Designing a minibinder against a putative acetyltransferase

The target is a putative acetyltransferase from Planctomycetes bacterium Pla163, possibly one domain of the full protein.

Target sequence: MHEPSHVIRTVRPATVEDALAICELHVAAWQRAYRGIVPDRVLEALTVESKLEQRRALLAAGERTNLVAERGGAVIGWSAFGPGRDDDAGGAGELYAIYVHPDHWRGGAGRALLVASEAGLAEEGYGRATLWVLRDNVRTRAFYEAGGWRADGTGTEHVFDGAAVPSVRYARTLVSGQGRPSPTDAPSTRP

Starting binder sequence: GLSPYVAGVTMEKEVKGVDITYSFRFLTKRGLSEEEREKVHEDNVRYIRKVMVELGVFFVRLSQPRRVKELSKSPYYEVIEIKVFVDPDA

Predicted starting complex, target first:
């Protein structure tokens, strides 16, 4: 759906107060995006209540960078990123999550979150980043590929209540200072 | 299944916050050639993946299994780690 031009969408850091809205959009996105990929029994068992306490704790701990996308004062999307967790990723950063509430798909929020997350990872000092996507989630894989991410040949499984669901790793180079024409400004001094 | 070369396997788990590391120790019945070690390693990785699925009733992502120790004398011995990320957010 195309959003009207007068509706402002922004990306900002999340706070612990965003935990409920994040859980709501996360559950909604899973139940819509993963039908036919993740077993129905797993999707139907998802509840906001089962995720809320852990989400609040993760936000309060501050070990990940979390962004939310807002539209008209409502949180409609969320991303999380930070240090890579895979030993074979060469110290790359990782995009842990990016989700948009299904009612707001195709409105640019996903792209805005992805671009902001890439910039955030670059600002944190990563020259490269990885992410994992379920192998059969063709729509989301196409979204990442359009954003310049490529499968790197590595696969694993996500395990949901005893069901193994294949996933693939994507990677991209993060470009600090792309479009910055300063010959003396070389971003080489970023700490 | 478990490789016919393997005499025994043990599993040890270490919990750090929400993440879990499993260490699988494989001991073979005899020394192995380099070619045999590669084959046994592939079999051991396959065994680990099967075990992790059978253990997992969680919302998790599995790391790649990674050999962290290898003793290539007789008998052959290797330790392979796999990490479990309990909040997969993917």
């Amino acid at each position: 759906m195309h959003e009207p031009s007068h509706v402002i969408r922004t990306v900002r850091p999340a706070t612990v107060e965003d935990a409920l809205a994040i859980c709501e959009l996360h559950v909604a996105a899973w139940q819509r995006a993963y039908r036919g990929i993740v077993p129905d029994r797993v999707l139907e068992a998802l509840t906001v209540e089962s995720k809320l306490e852990q989400r609040r704790a993760l936000l309060a701990a501050g070990e990940r960078t979390n962004l939310v996308a807002e539209r008209g004062g409502a949180v409609i999307g969320w991303s999380a990123f930070g240090p890579g967790r895979d030993d074979d990723a060469g110290g790359a950063g990782e995009l842990y999550a990016i989700y948009v509430h299904p009612d707001h798909w195709r409105g640019g929020a996903g792209r805005a979150l992805l671009v902001a997350s890439e910039a955030g990872l670059a600002e944190e000092g990563y020259g490269r980043a990885t992410l994992w996507v379920l192998r059969d989630n063709v729509r989301t894989r196409a979204f990442y590929e359009a954003g310049g991410w490529r499968a790197d040949g590595t696969g694993t499984e996500h395990v949901f209540d005893g069901a193994a669901v294949p996933s693939v790793r994507y990677a991209r180079t993060l470009v600090s200072g792309q479009g910055r024409p300063s010959p003396t400004d070389a971003p080489s001094t970023r700490p | 299944g478990l490789s016919p070369y393997v005499a025994g396997v043990t599993m040890e788990k270490e919990v750090k916050g929400v993440d879990i590391t499993y260490s699988f120790r494989f001991l073979t019945k005899r020394g192995l050639s380099e070619e045999e070690r590669e084959k046994v390693h592939e079999d051991n990785v396959r065994y680990i993946r099967k075990v992790m699925v059978e253990l997992g009733v969680f919302f998790v992502r599995l790391s790649q299994p990674r050999r962290v120790k290898e003793l290539s004398k007789s008998p052959y011995y290797e330790v392979i780690e796999i990490k479990v990320f309990v909040d997969p957010d993917a």

Every structure described here, and every gain, loss or tie, is a computational estimate rather than a measurement.

1. Binder P88, in a loop, rests against target H158. What happens when P88→D puts a charge there? The predicted effect is neutral, and the starting design remains the running best. The aspartate only grazes target R64 and Y96, and binder D87 loses its salt bridge to target R55. Neither lost contact seems essential.

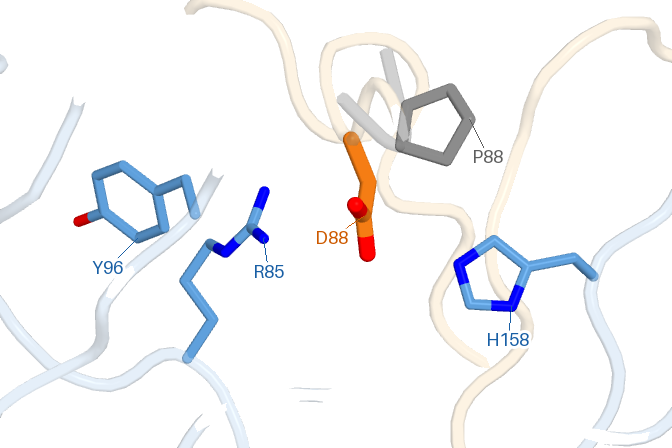
P88→D near target R85, Y96 and H158, with the old side chain gray, the new one orange and target residues blue. Only one of the repeated predictions is pictured each time, with dashes for its possible hydrogen bonds; the text counts only contacts that most of the models share.

2. On the binder's third strand, L62 hydrogen-bonds through its backbone to target T156 and E157 and packs against V159. On the fourth, K83 forms a salt bridge with target D87. How does L62T-style polarity combine with a lost charge in L62→T/K83→M? Predicted binding is much stronger, and this becomes the running best. T62 adds side-chain hydrogen bonds to T156 and E157, while M83 has no steady partner. The binder shifts: its V18 and D19 reach target E63 and R64, and its D87 loses its salt bridges. This step alone cannot assign the credit to either change.

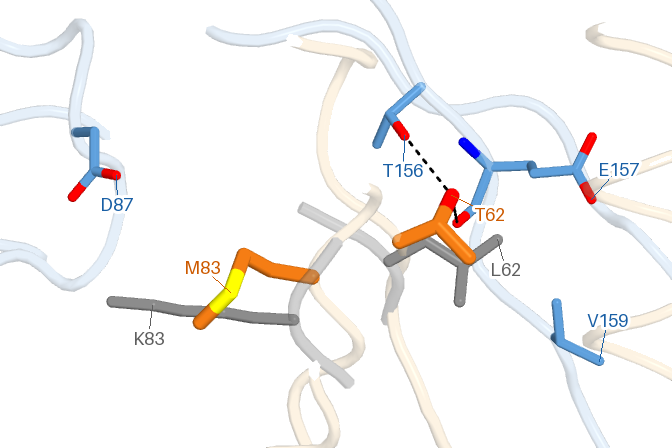
L62→T/K83→M with target D87, T156, E157 and V159.

3. Binder Q64, in a loop, hydrogen-bonds to the backbone of target G155. Would an aromatic ring, Q64→F, serve better? The calculation disfavors it, and it is dropped. Phenylalanine packs against target T154 but cannot make the hydrogen bond, and a large nonpolar ring may fit poorly beside this polar stretch.

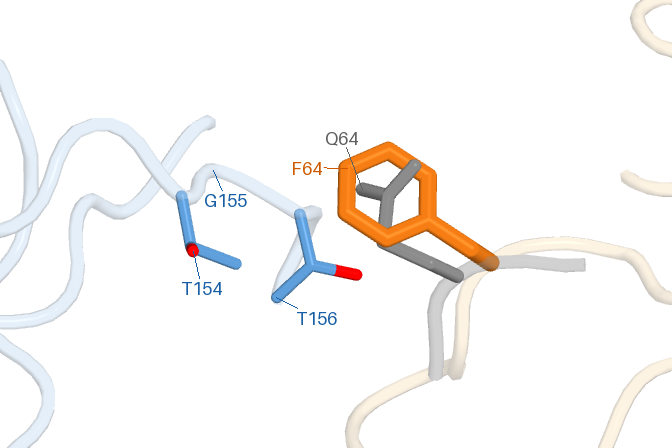
Q64→F beside target T154, G155 and T156.

4. Binder G17 sits in a loop, just brushing target E63. What does adding a side chain with G17→L do? Predicted binding is much weaker, so glycine stays. The leucine packs against E63, but binder D19 now lies near that same negative charge. Repulsion may contribute, as may the loss of backbone shapes that glycine adopts most easily.

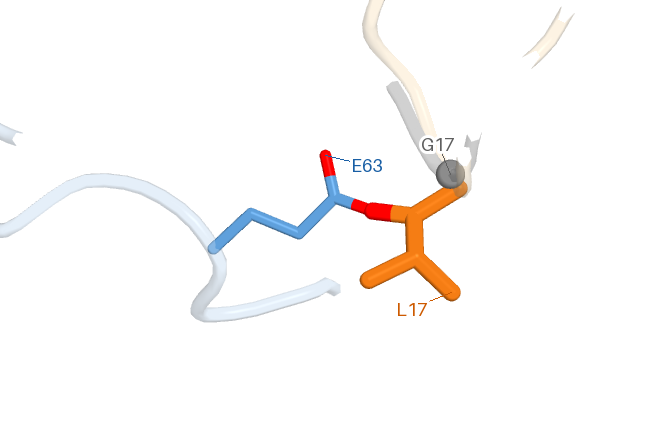
G17→L beside target E63.

5. V45, on the binder's first helix, packs against target E157. How does the slightly larger side chain of V45→I fare? The predicted effect is negative, and the change is set aside. Isoleucine hardly contacts E157, and binder R49 trades its salt bridge with that glutamate for a hydrogen bond to the backbone of target G162. The extra bulk may disturb how the helix sits against the target's strand.

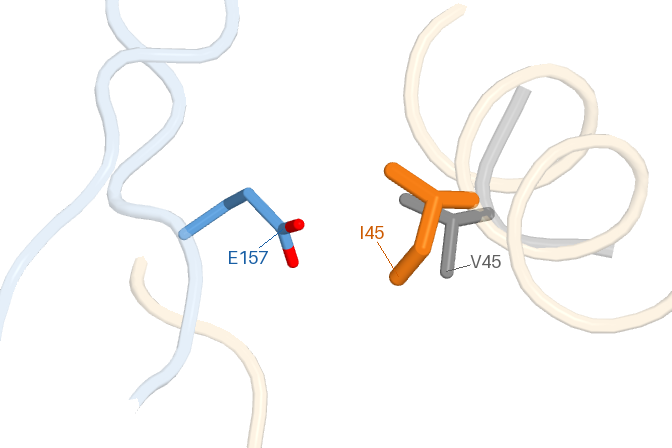
V45→I near target E157.

6. Binder S63 is a loop residue in faint contact with target T156, near a run of target aspartates. Is S63→R a good match? It is strongly disfavored by the calculation and is not kept. The arginine does form salt bridges with target D87 and D88, while binder T62 loses its side-chain hydrogen bond to T156. Fitting in so long a residue may strain the neighboring strand pairing, whatever the charges gain.

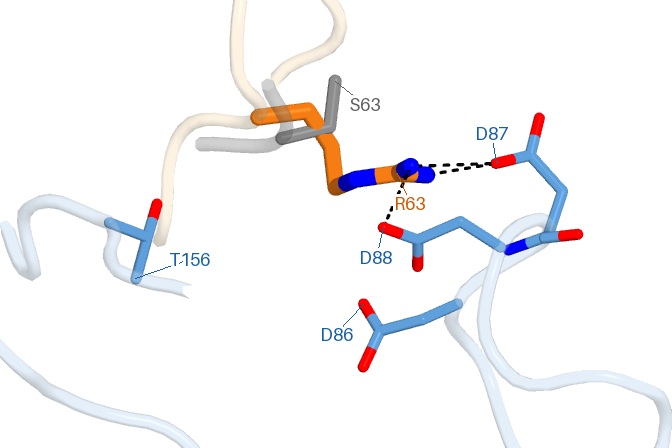
S63→R with target D86, D87, D88 and T156.

7. Binder T62 uses both backbone and side chain to hydrogen-bond with target T156 and E157. What follows if T62→L restores the original residue? Predicted binding is stronger, giving a new running best. Leucine keeps only the backbone bonds, and binder R49 turns from target E157 to G162. The threonine's extra bonds were apparently dispensable. The design now differs from the start only by K83→M, so that change accounts for the gain in step 2, although its contacts do not explain why.

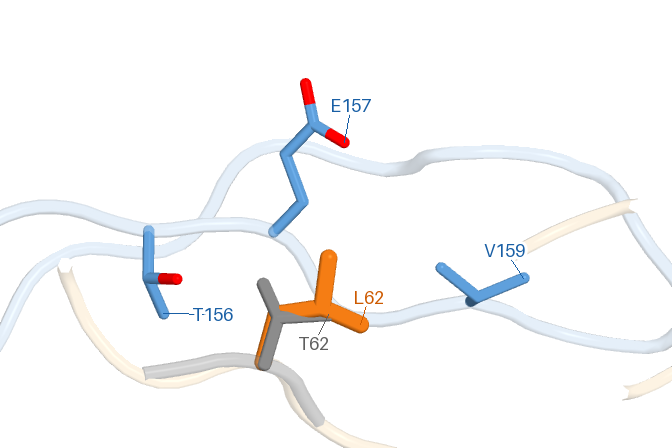
T62→L with target T156, E157 and V159.

8. Binder R49, on the first helix, lies against target V159 and A164 and hydrogen-bonds to the backbone of G162. Does R49→V make a difference? The calculation finds little, and arginine stays. Valine packs against V159 and G162, which suggests that nonpolar contact is enough here in this design.

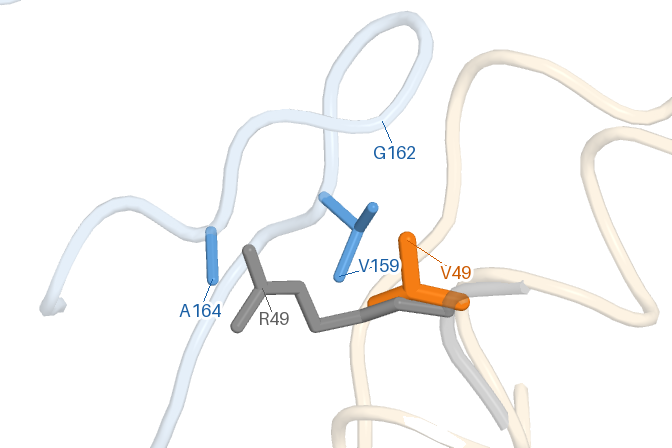
R49→V with target V159, G162 and A164.

9. D19, on the binder's second strand, forms a salt bridge with target R64. What comes of D19→W? The predicted effect is strongly negative, and the change is discarded. The binder can no longer be placed on the target with confidence, so new contacts cannot be read. Losing the charge pair, adding a bulky ring, or both could be responsible.

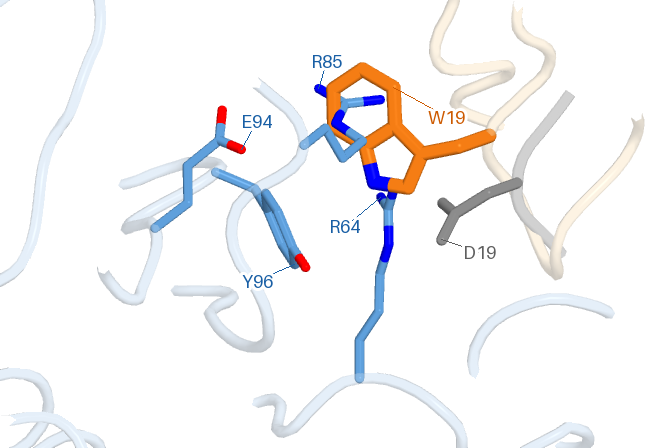
D19→W laid onto the earlier design's pose, with target R64, R85, E94 and Y96.

10. In the running best, binder P88 packs against Q54 and L58 of a target helix, and its backbone hydrogen-bonds to R55. What about a larger nonpolar residue, P88→F? Predicted binding is about the same, so proline remains. Phenylalanine keeps those contacts, while binder R66 gains a salt bridge with target D87 and binder D87 loses one with target R85. Together with step 1, this suggests a tolerant position.

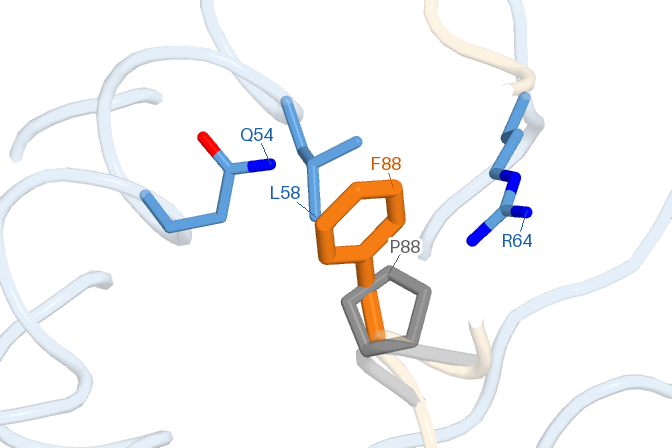
P88→F with target Q54, L58 and R64.

11. Binder V45 by now makes only light contact with target E157. How does shrinking it with V45→A turn out? The calculation favors it, and it becomes the running best. Alanine also barely reaches E157, but binder R49 leaves target G162 to regain its salt bridge with E157, and binder L62 packs against that glutamate too. Since isoleucine did worse, a small residue probably helps by leaving room for its neighbors.

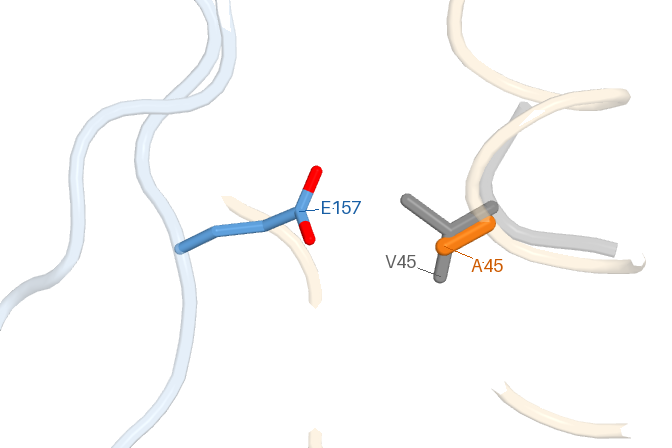
V45→A near target E157.

12. Binder R61, on the third strand, forms a salt bridge with target D86 and packs against W132, T156 and H158. The backbone of the binder's terminal A90 hydrogen-bonds to target H26. What is the effect of R61→V/A90→T? Predicted binding is far weaker, and neither change is kept. T90 adds contacts with target W30 and F160, but V61 retains only H158. Losing the arginine's reach and charge is the likelier cause, though the two changes are not separated.

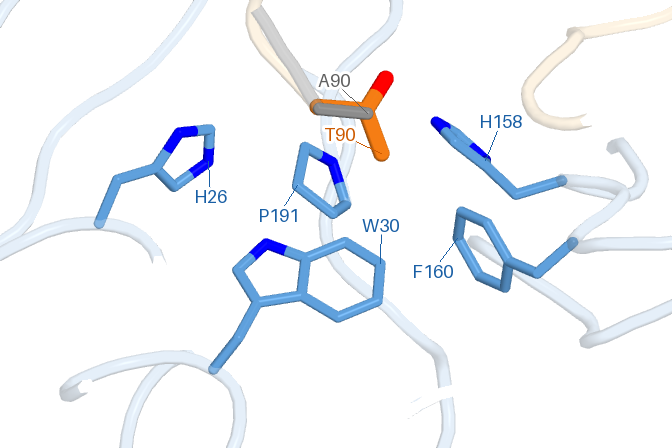
A90→T with target H26, W30, H158 and F160.

13. Binder Q64 still hydrogen-bonds to the backbone of target G155. How does a shorter polar residue, Q64→T, compare? The predicted effect is negligible, and glutamine stays. Threonine only skims target D88 and T154 to T156, while binder R66 gains a salt bridge with target D87. The hydrogen bond seems replaceable, which points toward the ring itself as the trouble in step 3.

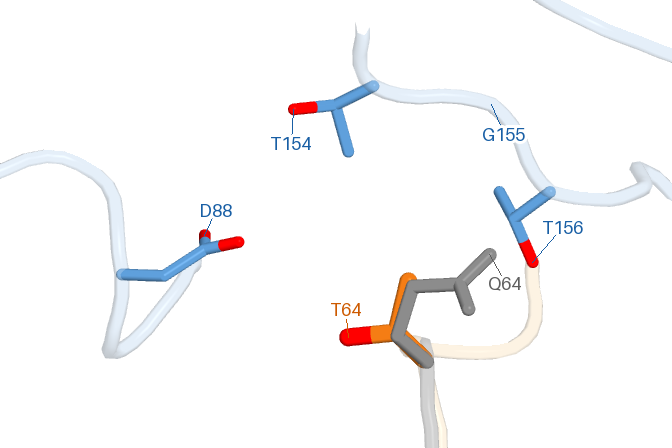
Q64→T with target D88, T154, G155 and T156.

14. Binder M83, on the fourth strand, is in marginal contact with target D87. Does M83→V matter? Predicted binding hardly moves, and methionine is retained. Valine has no lasting contact with the target. With both uncharged residues doing similarly, the earlier gain may owe more to removing lysine than to adding methionine.

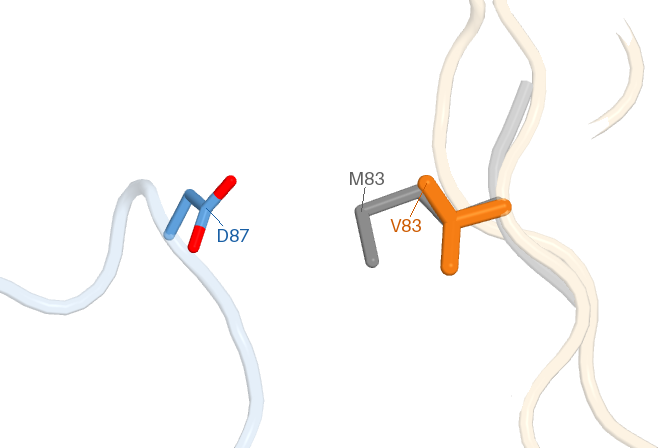
M83→V near target D87.

15. T21, on the binder's second strand, has no steady target contact, while binder R61 pairs with target D86 and lies against W132, T156 and H158. What does T21→S/R61→M bring? The calculation strongly disfavors the pair, and the running best stands. No reliable binding arrangement emerges. Methionine is long but uncharged, so, as in step 12, the missing arginine is suspect, though a role for T21→S cannot be excluded.

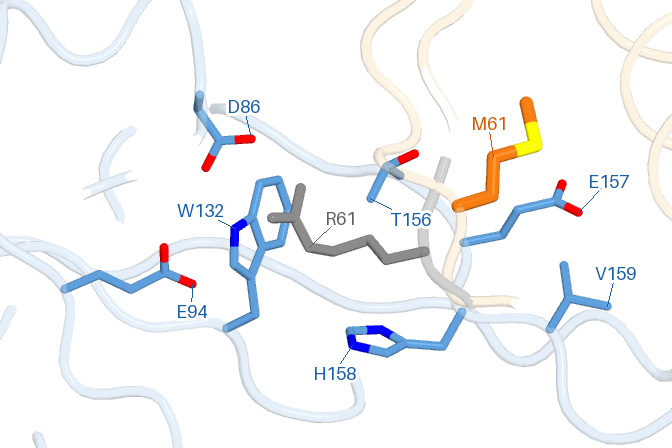
R61→M laid onto the earlier design's pose, with target D86, W132, T156 and H158.

16. Two binder loop residues come next: F58 packs against target D161 and pairs with its backbone, and D89 forms salt bridges with target R55 and R64 while touching W78 and Y96. Where does F58→I/D89→Q lead? The predicted effect is about nil, and the pair is not adopted. I58 preserves the D161 contacts. Q89 gives up the salt bridges but hydrogen-bonds to target H26 and R55 and packs against W78 and A97, which may compensate.

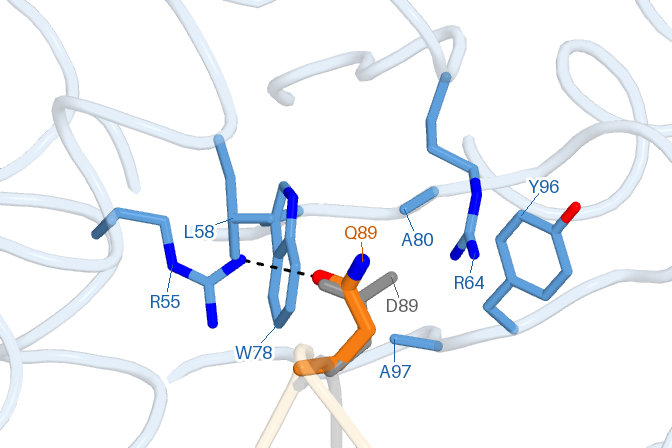
D89→Q with target R55, R64, W78, Y96 and A97.

17. Binder A90 holds target H26 through a backbone hydrogen bond. What does a larger side chain, A90→L, contribute? Predicted binding is essentially unchanged, so alanine stays. Leucine keeps the bond and adds packing against target W30 and H158, to no evident benefit. This tolerance fits the suspicion that R61→V caused the loss in step 12.

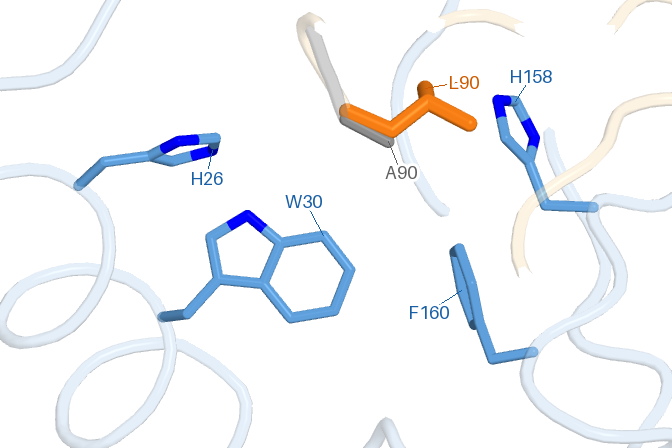
A90→L with target H26, W30, H158 and F160.

The best design overall is that of step 11, carrying V45→A/K83→M. Its modelled interface is confident, and its predicted binding is much stronger than that of the starting design.

Final binder sequence: GLSPYVAGVTMEKEVKGVDITYSFRFLTKRGLSEEEREKVHEDNARYIRKVMVELGVFFVRLSQPRRVKELSKSPYYEVIEIMVFVDPDA

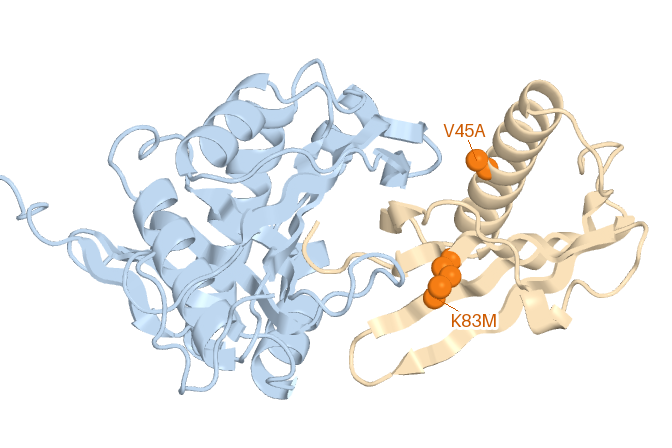
The final complex, with the target pale blue, the binder pale orange and the side chains that differ from the start as orange spheres.

The predictions favor a binder that pairs its backbone with the target's T156 to D161 stretch, here through binder F58, V60 and L62, with leucine preferred to threonine at 62. Binder F59, never varied, fills a nonpolar patch formed by target W30, V42, L46 and F160. Two charged binder residues appear worth preserving: R61, facing target D86 and W132, and D19, facing target R64. The binder's tail reaches target H26, R55 and R64, but tolerates several different side chains at positions 88 to 90.

Elsewhere on the binder, the calculations favor an uncharged residue at 83, a small one at 45, glycine at 17, serine at 63 and a modest polar residue at 64. They argue against added bulk at 17, 19, 45, 63 and 64, and against assuming that a new salt bridge or hydrogen bond will strengthen predicted binding.